The starting design is a 125-residue nanobody directed at the sulfurtransferase complex subunit TusB from a Xanthomonadales bacterium. It sits with CDR2 and CDR3 across a patch of strand, loop and helix. The structures and binding effects described here are all predictions, and none has been measured.

Target: MDSNLHLVLGSADSFDACRQFVRQGDAVLLADAGVMALAGDLTGFSSEVPLLALHADVAARGLLQRAQTLPVQLVDDAQWAELVTAHTHTLSWK

Starting nanobody: QVQLVESGGGVVQPGRSLRLSCAASGSTFRRMSMGWYRQAPGKQRELVASISWTGIFKNYADSVKGRFTISRDNSKNTMYLQMNSLKPEDTAVYYCYANNRLNQYDDDDDVEDYWGQGTQVTVSS

Structure prediction before any mutation:
């Protein structure tokens, strides 16, 4: 069964667009400016779809303390590579 | 408070399979990293496999890689260890382990550990 890794790079708006297409078996990785979705409203995002974010990008934007209150897994570059290999496709959102 | 209860242990012949289950109860289960440890007589407790709270990141001891598969079903608050191609050297008490670490970046001083009582696995001819 095909599965998508959704790489959200652009903004919280890019996350809002992405979440409309997320399906069971997918995962969402926030990176670069996309980590700003953590400062926004995550209400209604599925608890069954993993939400992840690059630690370095979250830290660079001062969002570490906020992330600790949210259901997000912080990952490094090696874990990003593992995420890519664990999914059939990677889709980017800017 | 989290409680962990293992099941699925037993006595099997070499080459056979067993599936261990770890049922968890408590208010914080769904955000816990989990794993299996084992301890053979006269040996130190060793990590067998671990799984992140999201279920995405898995790690295995070299001695079980390719034979054992860890998984979790958060809707059932249960973690599993599928043990295929069992060998006599896999004989041990297997312990379910969990902690409240969500990320590798969490402060170690804030991490709380939980252990099950263990289930015996014996692989003998």
């Amino acid at each position: 069964m095909d599965s998508n890794l959704h790489l959200v790079l652009g903004s919280a708006d890019s996350f809002d667009a992405c979440r409309q297409f997320v399906r069971q078996g997918d995962a969402v990785l926030l990176a670069d400016a996309g980590v700003m979705a953590l400062a926004g409203d995550l209400t209604g995002f599925s608890s069954e779809v993993p939400l992840l974010a690059l630690h370095a990008d979250v830290a660079a934007r001062g969002l570490l303390q906020r992330a600790q209150t949210l259901p997000v897994q912080l990952v490094d570059d090696a874990q990003w590579a593992e995420l890519v290999t664990a999914h059939t496709h990677t889709l980017s959102w800017k | 408070q989290v409680q962990l209860v293992e099941s699925g242990g037993g006595v099997v012949q070499p080459g056979r399979s067993l599936r261990l289950s770890c049922a968890a109860s408590g208010s914080t289960f769904r955000r816990m990293s989990m794993g299996w440890y084992r301890q053979a007589p006269g040996k130190q407790r060793e990590l067998v496999a671990s799984i992140s709270w999201t279920g995405i990141f898995k790690n295995y001891a070299d001695s079980v890689k390719g034979r054992f598969t860890i998984s979790r079903d958060n809707s059932k608050n249960t973690m599993y260890l599928q043990m295929n191609s069992l060998k006599p050297e896999d004989t041990a008490v297997y312990y379910c382990y969990a902690n409240n670490r969500l990320n590798q970046y969490d402060d170690d001083d804030d991490v709380e550990d939980y252990w099950g009582q263990g289930t015996q696995v014996t692989v003998s001819s």

Numbering is sequential along each chain, with no antibody scheme applied. In CDR2, W53 and T54 flank target Q73, while I56 and F57 cover a largely hydrophobic surface around target L52 and L83. In CDR3, N103 hydrogen-bonds to the backbone of target L74, Q104 to target D76 and Q79, and Y105 rests against target H55 and L74. Each step alters the baseline, the best design so far.

The S52D/R101K variant probably binds the target better. In CDR2, S52 only grazes target Q73, whereas the D52 carboxylate hydrogen-bonds to its amide. Binder W53 also bonds to Q73 as T54 stops doing so, and binder R30 gains a salt bridge to target E48. Position 101 has no lasting contact either way, making aspartate the likelier contributor. Both substitutions enter the baseline.

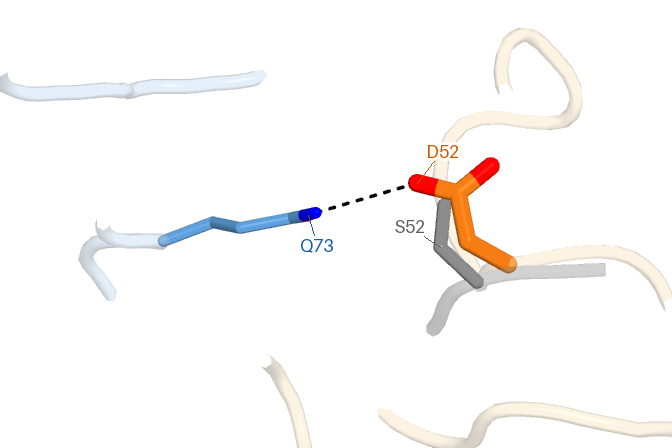
S52D beside target Q73, with the old side chain gray, the new one orange and target residues blue. These views use one predicted model apiece and draw its polar contacts as dashes; the text follows the consensus of the predictions, so the two can differ.

Against this baseline, I56V/N103I is predicted to leave a much poorer binder. I56 had touched target L83, and N103 had lain along target Q73 and L74. The variant cannot be placed reliably, so its new contacts are unknown. Valine merely trims a hydrophobic side chain, while isoleucine removes a polar amide, arguably the harsher change.

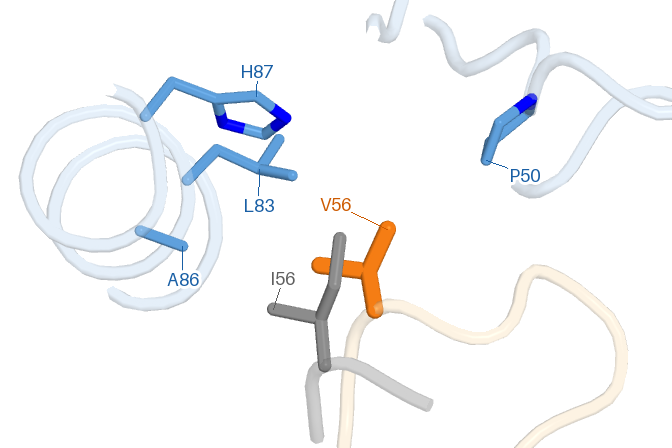
I56V near target P50, L83, A86 and H87.

Once F57W/Y105L is introduced, the binder is expected to become far weaker. F57 had fitted among target L52, V75, Q79, E82 and L83, and Y105 against target H55, L74 and V75. No dependable pose emerges. Enlarging one ring while removing the other may spoil either fit.

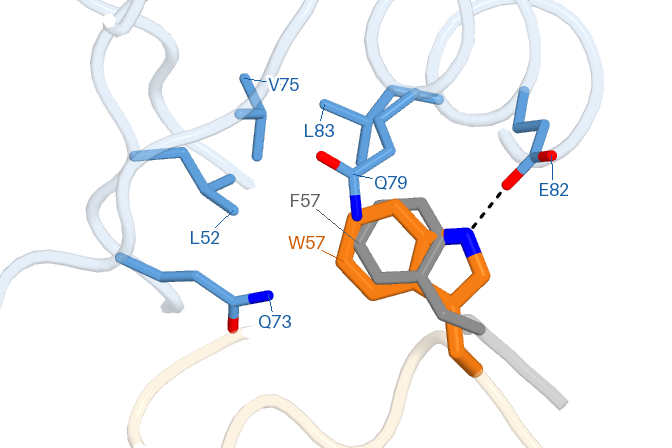
F57W among target L52, V75, Q79, E82 and L83.

F57S/N103S appears highly detrimental to predicted binding, and the model settles on no clear arrangement. Serine is probably too small to replace F57 over target L52 and L83, and may not match the reach of N103 along the target strand.

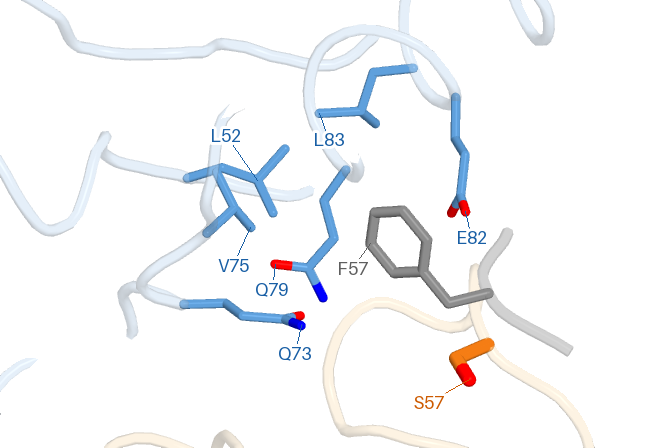
F57S facing target L52, V75 and L83.

Once F57H/N103T/Y105I is made, the modelled interaction is severely undermined. Histidine puts a polar ring where F57 met hydrophobic side chains, and the other two substitutions bring β-branched residues to the contacts around target L74. Without a trustworthy structure, we cannot apportion the loss.

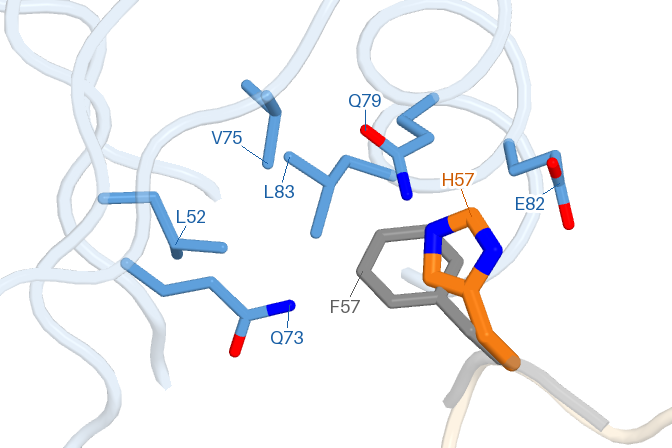
F57H laid onto the baseline pose, near target L52, V75 and L83.

The R30Q/I56V/L102K variant is predicted to be a much stronger binder than the baseline. In CDR3, L102 had only brushed target V72 and Q73, whereas K102 hydrogen-bonds to Q73 through its own backbone. V56 keeps target L83 and adds P50, and binder W53 regains target P71 and V72. Q30 gives up the salt bridge to target E48, which therefore seems dispensable. All three substitutions are kept, though none can be credited alone. Valine's acceptance here points to N103I as the earlier problem.

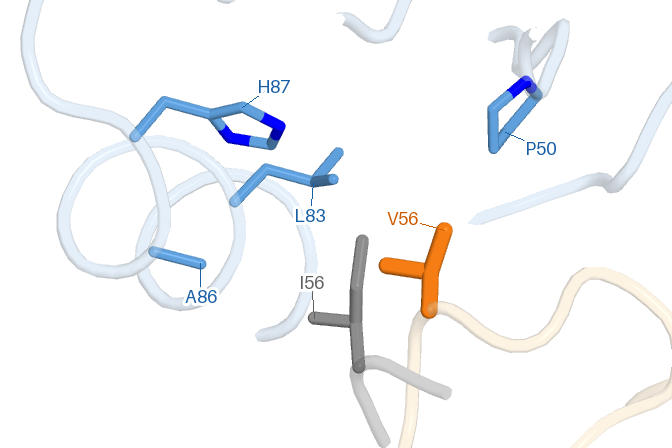
I56V with target P50 and L83.

The R31K/Y105L variant probably binds far worse, and its placement is uncertain. R31, in CDR1, only skims the target from Q68 to P71, and lysine preserves its charge. The likelier cause is exchanging the broad Y105 ring, which lay on target H55 and L74, for leucine.

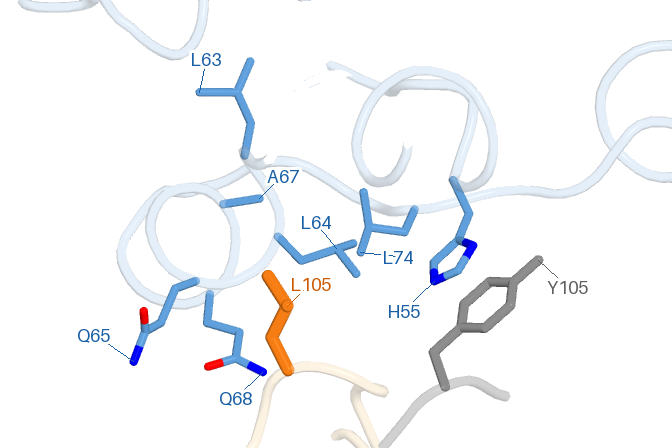
Y105L laid onto the baseline pose, near target H55 and L74.

Against the baseline, Q104E/Y105F is predicted to give a much poorer binder. F105 retains target H55 and L74 and adds V75 and D76. However, Q104 had hydrogen-bonded to D76, and E104 sets a negative charge beside that acid. Binder N103 also loses the hydrogen bond it makes to target Q73 in the baseline. Repulsion is the natural inference, although the missing tyrosine hydroxyl may matter too.

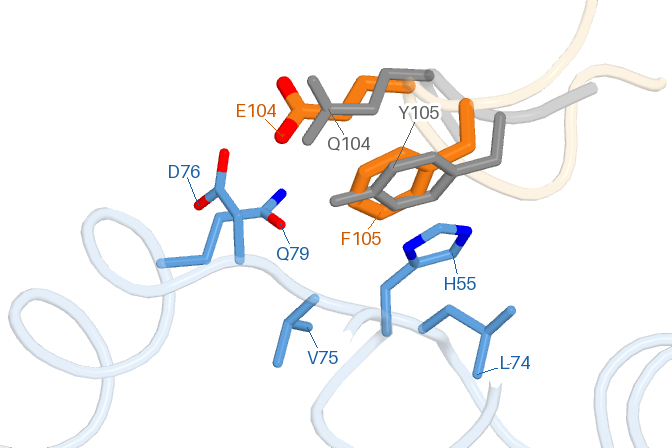
Q104E/Y105F with target H55, L74, V75, D76 and Q79.

With R31L/N103D/Q104L, the binder is expected to become far weaker. L31 makes no sustained contact, D103 bonds to the backbone of target L74 instead of to Q73, and L104 trades the hydrogen bond with target D76 for packing against Q79. Binder W53 and K102 also lose their bonds to Q73. New bonds from binder T54 and K102, the latter to the backbone of target A67, apparently do not compensate.

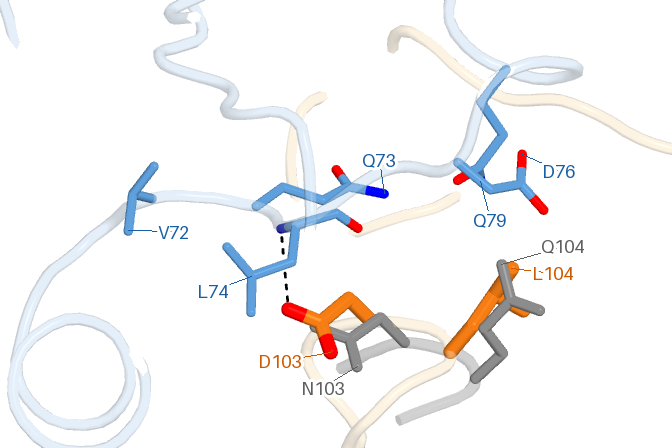
N103D/Q104L with target Q73, L74, D76 and Q79.

T54I/Y105R appears very damaging to computed binding, with no well-defined complex. T54 had rested against target Q73, where isoleucine adds bulk and removes a hydroxyl. Arginine replaces the ring covering target H55 and L74 with a flexible, charged chain. Either could be responsible.

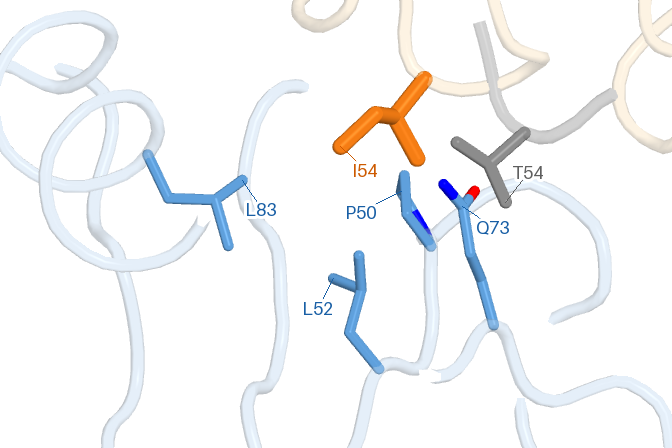
T54I near target P50, L52, Q73 and L83.

Once T54I/N103I is made, the predicted interaction is badly undermined, again without a reliable pose. Both original residues meet target Q73, T54 by packing and N103 by a hydrogen bond. Isoleucine side chains cannot bond to that amide, so they may leave it crowded and short of partners.

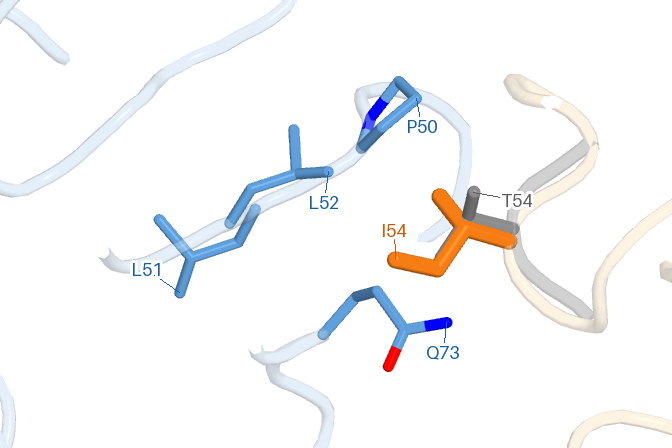
T54I laid onto the baseline pose, near target P50, L51, L52 and Q73.

The F57I/K102Q variant is predicted to bind about as well as the baseline. I57 keeps target L52, V75, Q79 and L83 but loses E82, while binder V56 extends to target L52. Q102 preserves the backbone bond to target Q73, though binder W53 loses its bond there. Position 57 thus seems able to do without a ring in this setting. The baseline stays as it is.

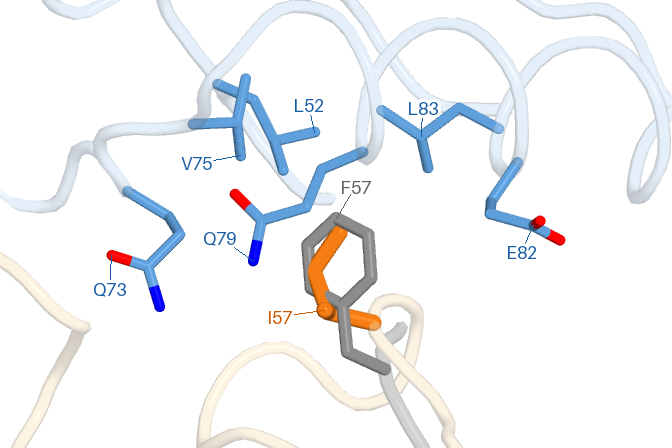
F57I among target L52, V75, Q79 and L83.

The D52G/F57M variant probably binds much worse, and no convincing placement is found. Glycine removes the carboxylate that bonded to target Q73 and may loosen CDR2. Methionine is hydrophobic but more flexible than the phenylalanine over target L52 and L83. Since isoleucine was tolerated there, glycine is a reasonable suspect.

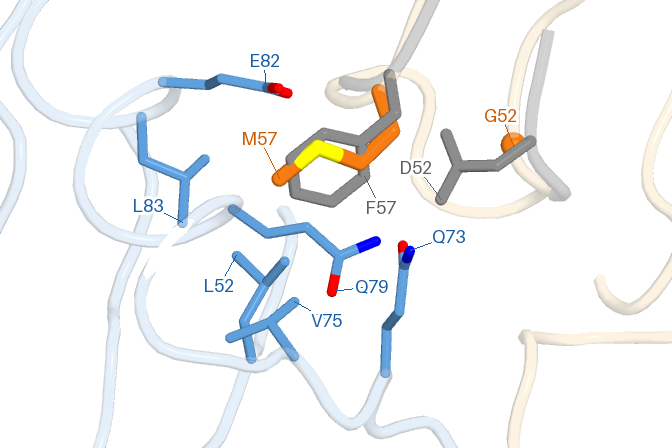
D52G/F57M with target L52, Q73, V75 and L83.

Against the baseline, R31Y/Q104W/Y105R is predicted to yield a far poorer binder whose position is unresolved. Tyrosine alters only a glancing CDR1 contact. The CDR3 changes probably cost more, because they replace both the amide that bonded to target D76 and the ring on target H55 and L74.

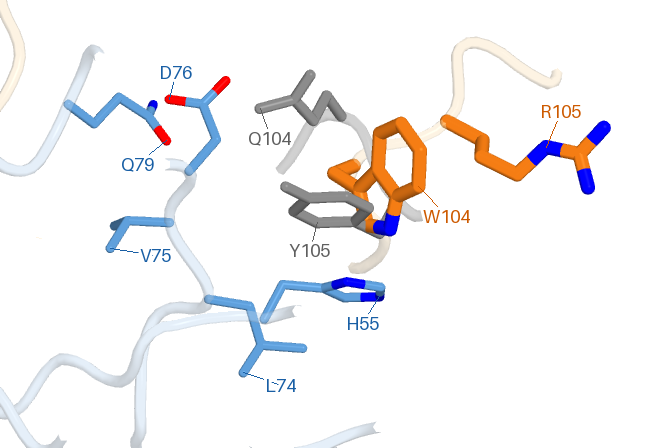
Q104W/Y105R laid onto the baseline pose, near target H55, L74 and D76.

Once S33N/K102R is introduced, the modelled binder is neither appreciably tighter nor weaker. Position 33, in CDR1, makes no persistent contact before or after, and R102 keeps lysine's backbone bond to target Q73. Binder Q104 gains a bond to target Q79, while binder W53 and N103 lose theirs to Q73. These changes may offset one another, and the pair is not adopted.

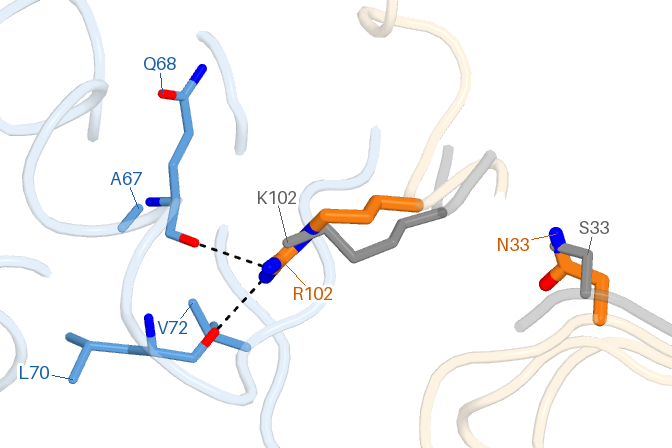
S33N/K102R, shown with target A67, Q68, L70 and V72.

M32L/K102R appears beneficial to predicted binding. Here R102 keeps the backbone bond to target Q73, packs against Q68 and hydrogen-bonds to the backbone of target Q68, L70 and V72. A guanidinium group suits such a site, where a helix runs into a loop, because it can donate to several carbonyls at once. Binder W53 loses its bond to Q73. Neither M32 nor L32 holds a contact with the target, yet arginine brought no gain alongside S33N, so CDR1 may influence its placement indirectly. Both substitutions join the baseline.

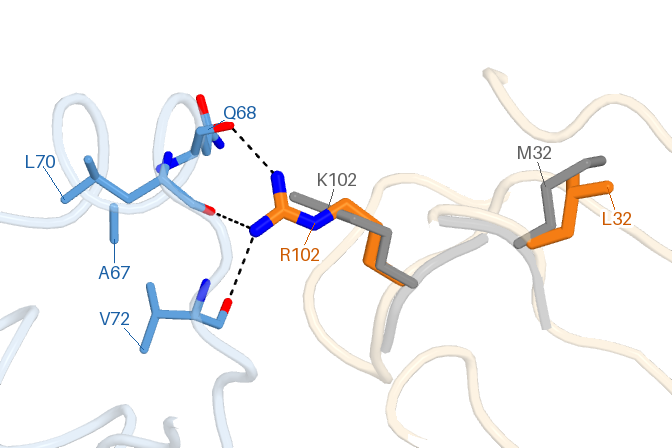
M32L/K102R, shown with target A67, Q68, L70 and V72.

Once D52S/R102Y/Q104E is made, the computed interaction is greatly undermined. S52 no longer bonds to target Q73, Y102 gives up arginine's hydrogen bonds and scarcely reaches target Q68, and E104 again confronts target D76 with like charge. Binder N103 loses its bond to Q73 as well, although T54 gains one. Each substitution offers a plausible reason for the decline.

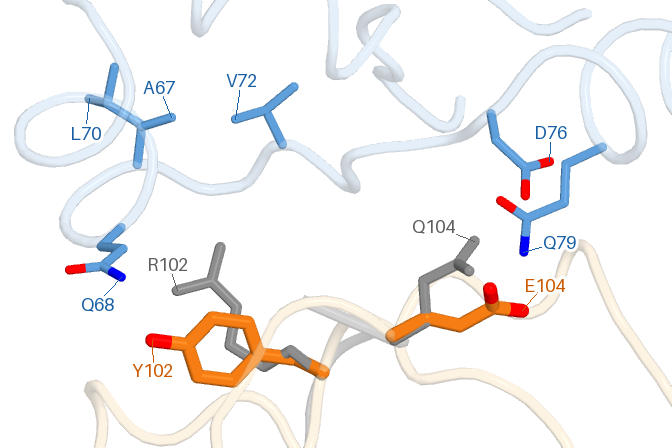
R102Y/Q104E with target Q68, L70, V72, D76 and Q79.

The D52E/F57I variant is predicted to be a much weaker binder than the baseline. The longer E52 leans on target Q73 without aspartate's hydrogen bond, and I57 retains only target Q79 from the phenylalanine's patch. Binder R102 and N103 lose their bonds to Q73, while T54 gains one. Because F57I was tolerated earlier, glutamate may be displacing the loops, though the background also differs.

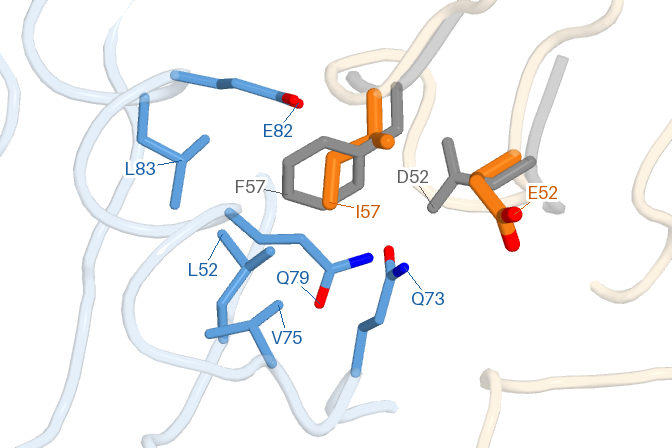
D52E/F57I with target L52, Q73, V75, Q79 and L83.

The best design overall comes from the M32L/K102R step and carries R30Q/M32L/S52D/I56V/R101K/L102R relative to the start. It is predicted to bind far better than the starting nanobody, with a confidently modelled interface.

Final nanobody: QVQLVESGGGVVQPGRSLRLSCAASGSTFQRLSMGWYRQAPGKQRELVASIDWTGVFKNYADSVKGRFTISRDNSKNTMYLQMNSLKPEDTAVYYCYANNKRNQYDDDDDVEDYWGQGTQVTVSS

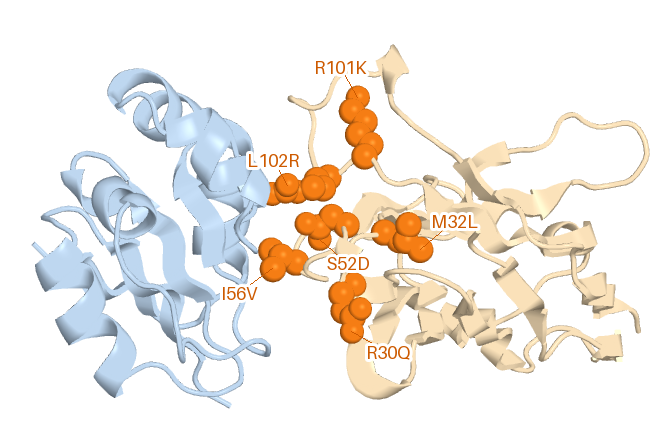
The whole final complex, with the target pale blue, the binder pale orange and side chains that differ from the start as orange spheres.

The predictions favor a binder organized around target Q73. On the binder, aspartate at 52, asparagine at 103 and the backbone of 102 hydrogen-bond to it, while W53 and T54 pack alongside. Arginine at 102, accompanied by L32, adds bonds to the target backbone from Q68 to V72. The hydrophobic surface around target P50, L52, V75 and L83 suits valine at binder position 56 and phenylalanine at 57, with isoleucine at 57 acceptable in only one of the settings tried. Target D76 is best met by neutral, hydrogen-bonding Q104, and target H55 and L74 by the ring of Y105.

The predictions disfavor an acid at binder position 104, isoleucine at 54, a shorter or longer replacement for D52, and the replacements tried for N103, Q104 and Y105. Because substitutions always came in combination, these individual preferences remain inferences. The most consistent advice is to preserve the polar partners of target Q73 and D76, with well-fitted hydrophobic packing on either side.